The starting design is a nanobody that sits against a mostly helical patch of its target, a Nif11 domain-containing protein from Bacteroidota.

Target: MAIDKAITFVKRATSESDFRKACYRAPSRESLLEEKGFTEVEFDDAINMQLVKCQTYEQAEVYQQIRMWFLSL

Starting nanobody: QGQLVESGGGLVQPGGSLRLSCADAGSFSRAGKLGWYRQAPGKERELVARIMLGGDLDFADFVKGRFTISRDNAKSTLYLQMNSLKPEDTAMYYCAKKEVISAKSPSNYWGQGTRVTVSA

In the binder's CDR2, M52, D56 and D58 gather around target Y24, and the two aspartates form salt bridges with target R20 and R25. Binder L53 lies against target M68, W69 and S72, while K98 and V100 of CDR3 cover the target's C-terminal end. Numbering is sequential along each chain, and every swap is in the binder. Structures and outcomes alike are computed, not measured: each effect comes from comparing how a model rates the predicted interfaces.

## Round 1: D58L and V100I

Binder D58 touches target Y24 and pairs with R25, while V100 meets target M68, L71 and S72. What do D58L and V100I do?

Result: Predicted binding is weaker, and the start remains the incumbent, the best design so far. The model cannot place this variant reliably, but losing the charge that pairs with R25 is a plausible cost.

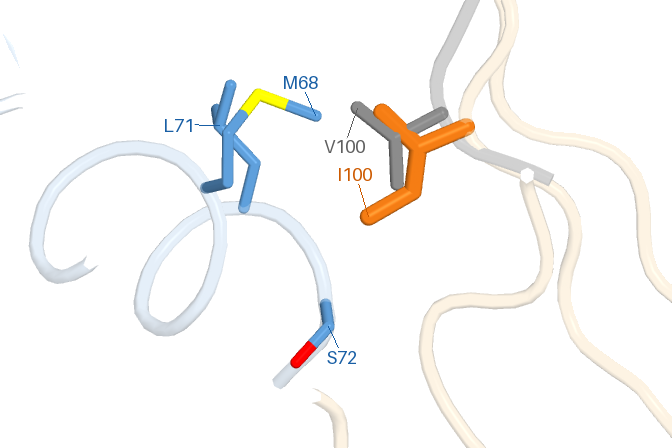
V100I beside target M68, L71 and S72, with the old side chain gray, the new one orange and the target blue. Each close-up shows one of several predicted models, with close polar atoms joined by dashes; the text counts only contacts that most of the models share.

## Round 2: K33Q and G54L

Binder K33, in CDR1, only grazes target S72 and L73, and G54 has no lasting contact. How do K33Q and G54L fare?

Result: The design is far more likely to bind, by the model, and becomes the incumbent. Q33 hydrogen-bonds to the target's S72 backbone, and L54 rests against target R20, Q65 and W69. Binder L53 leaves S72, and K98 is no longer near the like-charged target R29. Added packing and eased repulsion may both contribute.

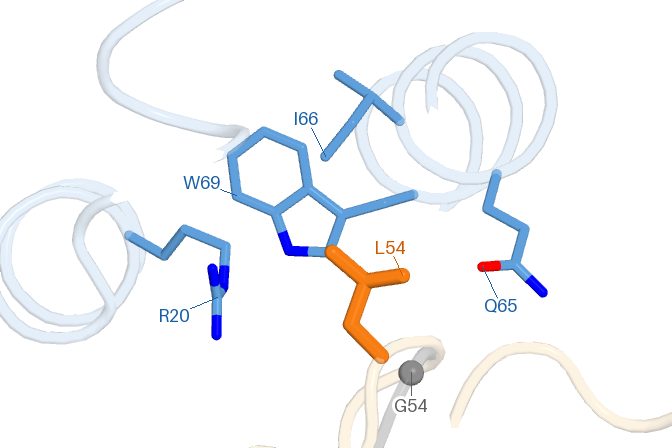
G54L with target R20, Q65, I66 and W69.

## Round 3: D56S and L57D

Binder D56 pairs with target R20 and hydrogen-bonds to Y24, while L57 brushes target K21. What if D56S and L57D shift the charge along by one residue?

Result: Predicted binding is much weaker, so the incumbent stays. No dependable placement emerges; an acid next door probably cannot replace the salt bridge.

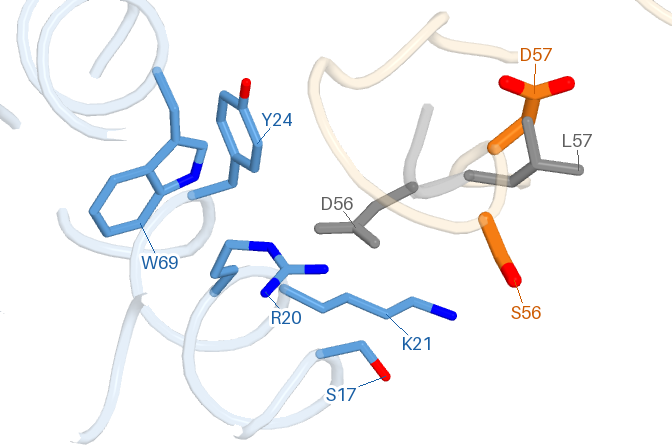
D56S and L57D with target S17, R20, K21, Y24 and W69.

## Round 4: Q33V and L54W

Binder Q33 bonds to the target's S72 backbone, and L54 touches target R20, Q65 and W69. What comes of Q33V and L54W?

Result: The pair is predicted to impair binding severely and is dropped. The binding geometry is uncertain, but valine cannot make a side-chain hydrogen bond, and tryptophan may be too bulky.

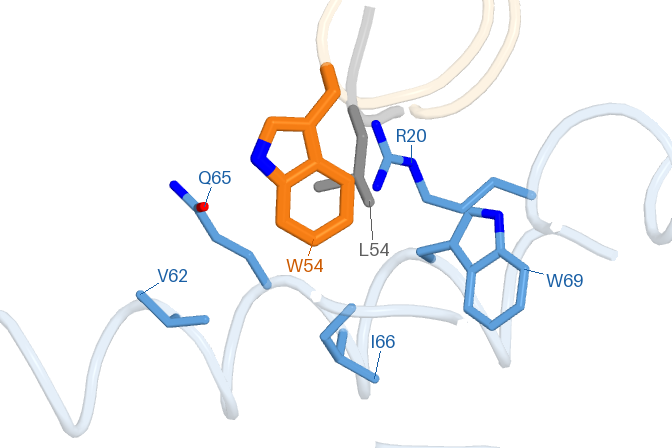
L54W among target R20, V62, Q65, I66 and W69.

## Round 5: L54V and A103D

Binder L54 lies against target R20, Q65 and W69, and A103 in CDR3 makes a backbone hydrogen bond to target R29. What about L54V with A103D?

Result: Predicted binding is about the same, and the incumbent is kept. V54 retains leucine's partners, suggesting that a smaller aliphatic side chain suffices. D103 makes no stable contact, so the R29 bond looks dispensable.

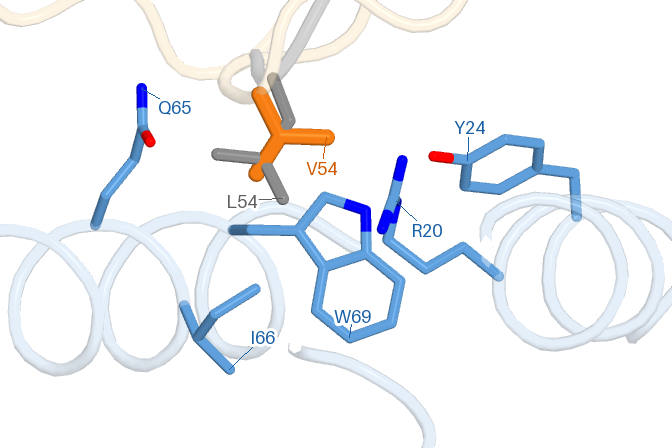
L54V with target R20, Y24, Q65, I66 and W69.

## Round 6: L53Q and L54Y

Binder L53 covers target M68 and W69, and L54 adjoins it on R20, Q65 and W69. How does this patch take L53Q and L54Y?

Result: By the model, the variant is far less likely to bind, and it is set aside. Both positions keep their partners and Y54 adds target I66, so the packing contacts don't explain the drop. Binder R50 does approach the like-charged target R25, which may hurt.

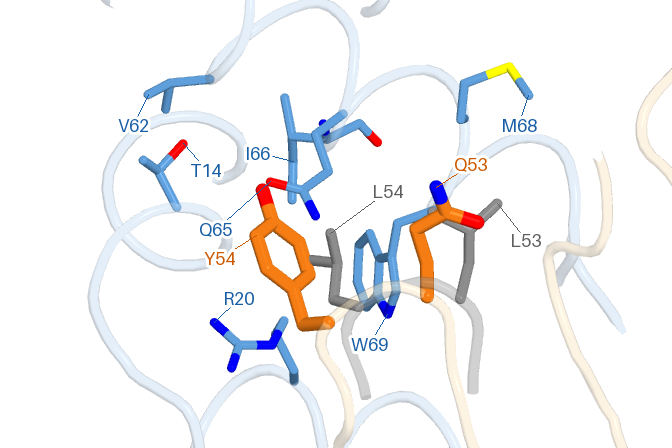
L53Q and L54Y near target R20, Q65, I66, M68 and W69.

## Round 7: Q33T and D56I

Binder Q33 reaches the target's S72 backbone, while D56 engages target R20 and Y24. What happens with Q33T and D56I?

Result: Predicted binding falls sharply, leaving the incumbent in place. The model finds no convincing arrangement. Isoleucine cannot form a salt bridge, and threonine may be too short to reach S72.

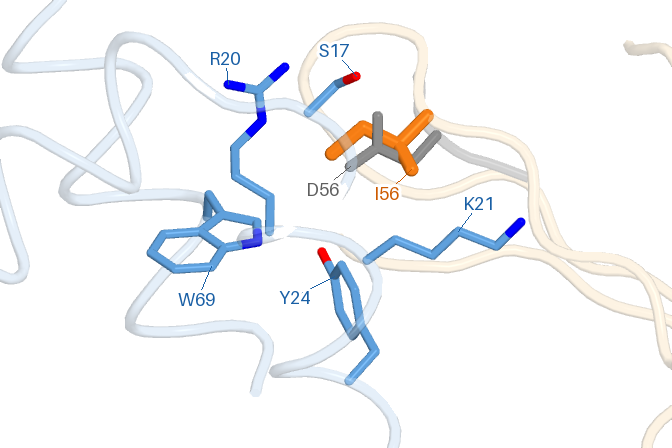
D56I with target S17, R20, K21, Y24 and W69.

## Round 8: L54F and A103T

Binder L54 contacts target R20, Q65 and W69, and A103 has its backbone bond to target R29. Where do L54F and A103T lead?

Result: Predicted binding is far weaker, and neither swap is kept. F54 adds target I66, while T103 only skims target R29, E40 and L71. Since round 5 lost the R29 bond harmlessly, the aromatic ring is the likelier cause.

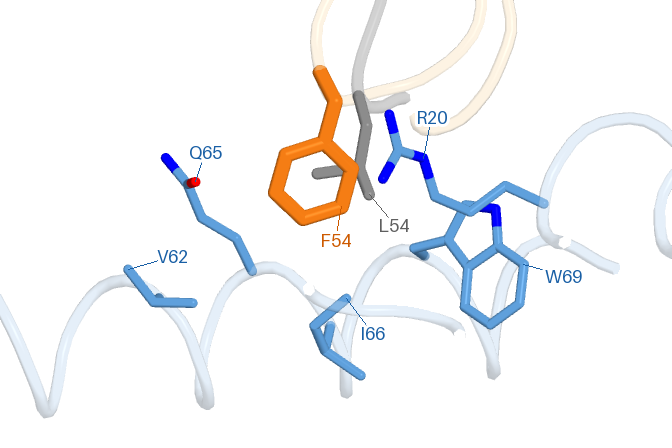
L54F among target R20, V62, Q65, I66 and W69.

## Round 9: D56Q and A103W

Binder D56 holds target R20 and Y24, and A103 bonds to target R29. What is the effect of D56Q and A103W?

Result: The model makes binding much less likely, and the incumbent stands. There is no trustworthy structure to inspect. Glutamine is polar but neutral, again suggesting that the charge matters, though tryptophan may share the blame.

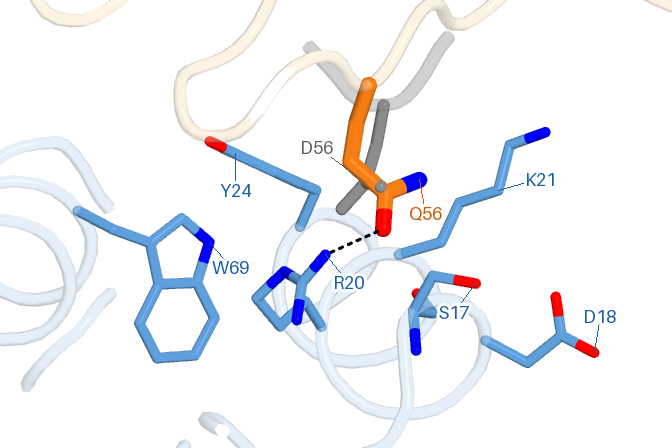
D56Q near target S17, D18, R20, K21, Y24 and W69.

## Round 10: L53N and V100M

Binder L53 rests on target M68 and W69, and V100 on target M68, L71 and S72. What do L53N and V100M change?

Result: They are predicted to improve binding, and both carry forward. N53 keeps W69 and hydrogen-bonds to the side chain and backbone of target Q65, while M100 touches only L71. Binder M52 gains target W69, and L54 gains target I66. The new hydrogen bonds plausibly help seat CDR2.

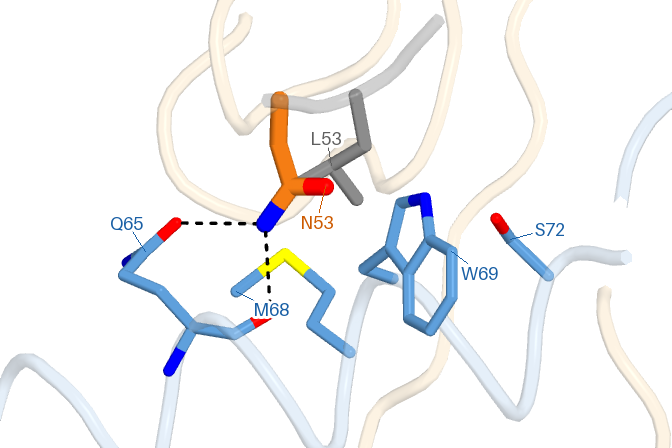
L53N with target Q65, M68, W69 and S72.

## Round 11: M52V and M100L

Binder M52 now spans target Y24 and W69, and M100 touches target L71. How do M52V and M100L compare?

Result: Predicted binding is weaker, so the round 10 design stays. V52 keeps both aromatic partners and L100 adds target M68, leaving no obvious explanation in the contacts. Valine may simply fill the space less well.

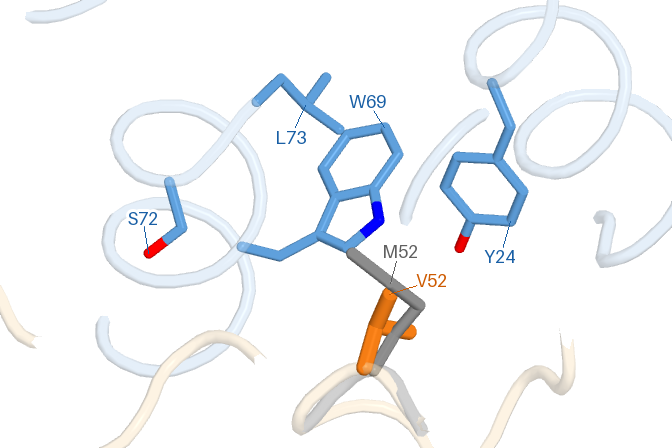
M52V beside target Y24, W69, S72 and L73.

## Round 12: M52F and M100V

With binder M52 still on target Y24 and W69, and M100 on target L71, what follows from M52F and M100V?

Result: Predicted binding is stronger, making this the incumbent. F52 lies against both target rings, which may suit its broad, flat face, and V100 regains target M68 and S72. Binder R50 gains a hydrogen bond to the Y24 backbone, while D56 loses its own hydrogen bond to Y24.

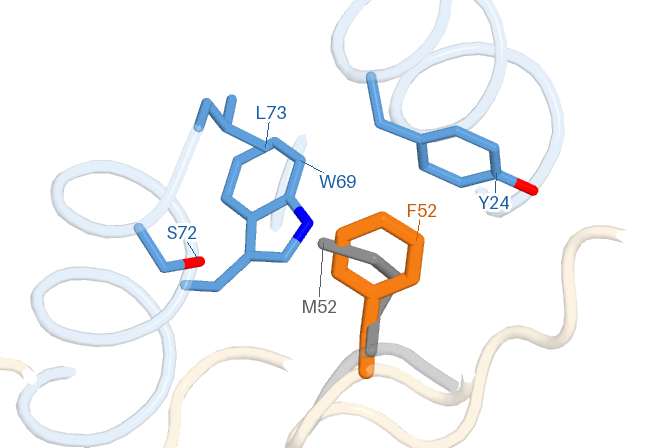
M52F beside target Y24, W69, S72 and L73.

## Round 13: N53I and P106V

Binder N53 bonds to target Q65 and touches W69, while P106 in CDR3 leans on target S72. What do N53I and P106V bring?

Result: The variant is less likely to bind, by the model, and is dropped. I53 touches target Q65, M68 and W69 without hydrogen bonds, a likely cost. V106 meets target L71 instead, and the binder loses some contact with Y24 and S72.

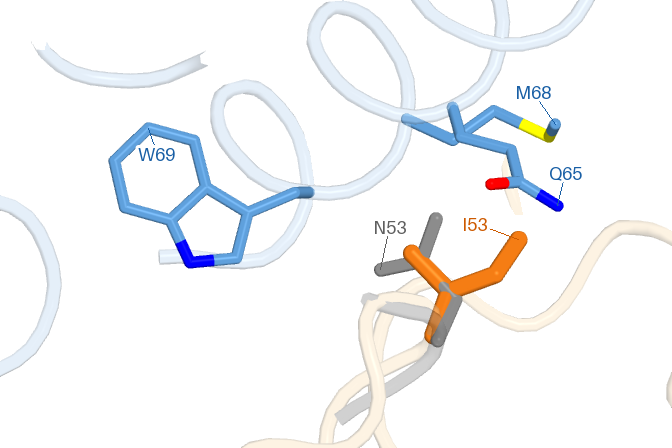
N53I with target Q65, M68 and W69.

## Round 14: A31M and D58E

Binder A31, in CDR1, grazes target M68, while D58 touches target Y24 and pairs with R25. What if A31M and D58E lengthen both?

Result: The swaps are predicted to impair binding greatly, and the incumbent holds. M31 finds no steady partner, E58 loses the salt bridge, and binder R50 loses its Y24 bond. Glutamate keeps the charge, so side-chain length may matter too.

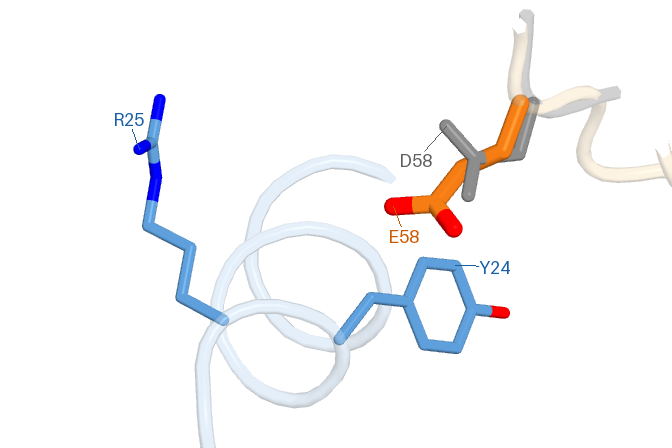
D58E next to target Y24 and R25.

## Round 15: F52M and N53I

Binder F52 meets target Y24 and W69, and N53 bonds to target Q65. How do F52M and N53I play out?

Result: Predicted binding is much weaker, and both are discarded. M52 keeps its aromatic partners and I53 touches target M68 and W69, but the Q65 bonds vanish, as does binder D58's salt bridge. The drop exceeds that of round 13, which shared N53I, hinting that phenylalanine contributes.

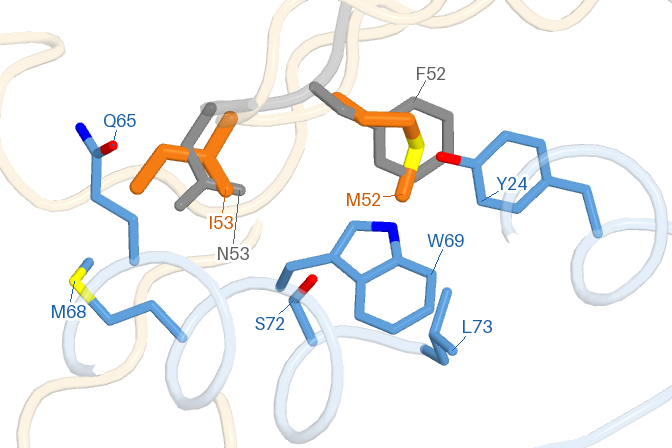
F52M and N53I with target Y24, Q65, M68, W69, S72 and L73.

## Round 16: L57I and F59Y

Binder L57 and F59 make only glancing contact with target Y24 and R25, respectively. What do L57I and F59Y do?

Result: Predicted binding is essentially unchanged, and the incumbent remains. Both side chains stay at the fringe, where conservative swaps probably matter little.

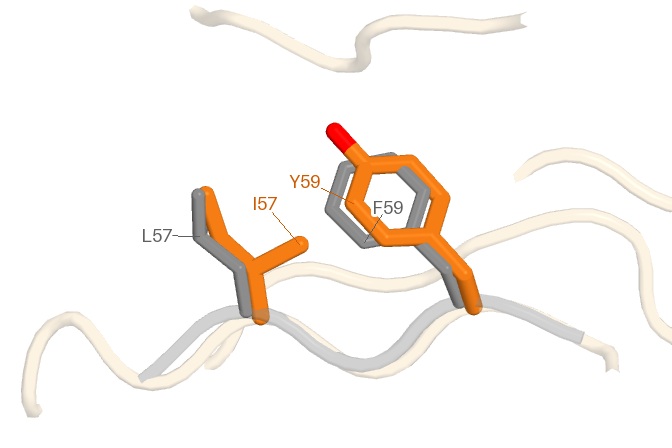
L57I and F59Y, with no target residue near enough to draw.

## What the target wants

The best design is that of round 12. It carries K33Q, M52F, L53N and G54L, and its predicted binding is far stronger than the start's, with a confidently modelled interface.

Final nanobody: QGQLVESGGGLVQPGGSLRLSCADAGSFSRAGQLGWYRQAPGKERELVARIFNLGDLDFADFVKGRFTISRDNAKSTLYLQMNSLKPEDTAMYYCAKKEVISAKSPSNYWGQGTRVTVSA

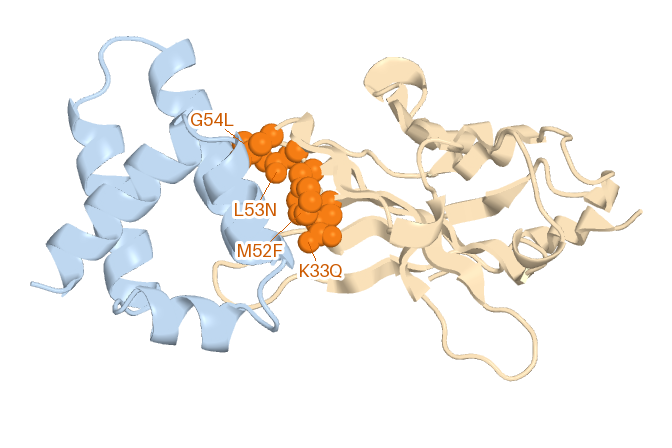
The final complex, with the target pale blue, the binder pale orange and the side chains that differ from the start as orange spheres.

Because the swaps came in pairs, individual preferences are inferences. The predictions favor an interface carried by the binder's CDR2: phenylalanine at 52 against target Y24 and W69, asparagine at 53 bonding to target Q65, and leucine or valine at 54. Aspartates at 56 and 58 pair with target R20 and R25, and binder R50 bonds to the Y24 backbone. Around target S72, the predictions favor a hydrogen-bonding glutamine at 33 and a compact valine at 100, alongside binder K98 and P106.

They disfavor aromatic rings at 54, isoleucine in place of N53, a neutral residue at 56 or 58, and even the longer acid at 58.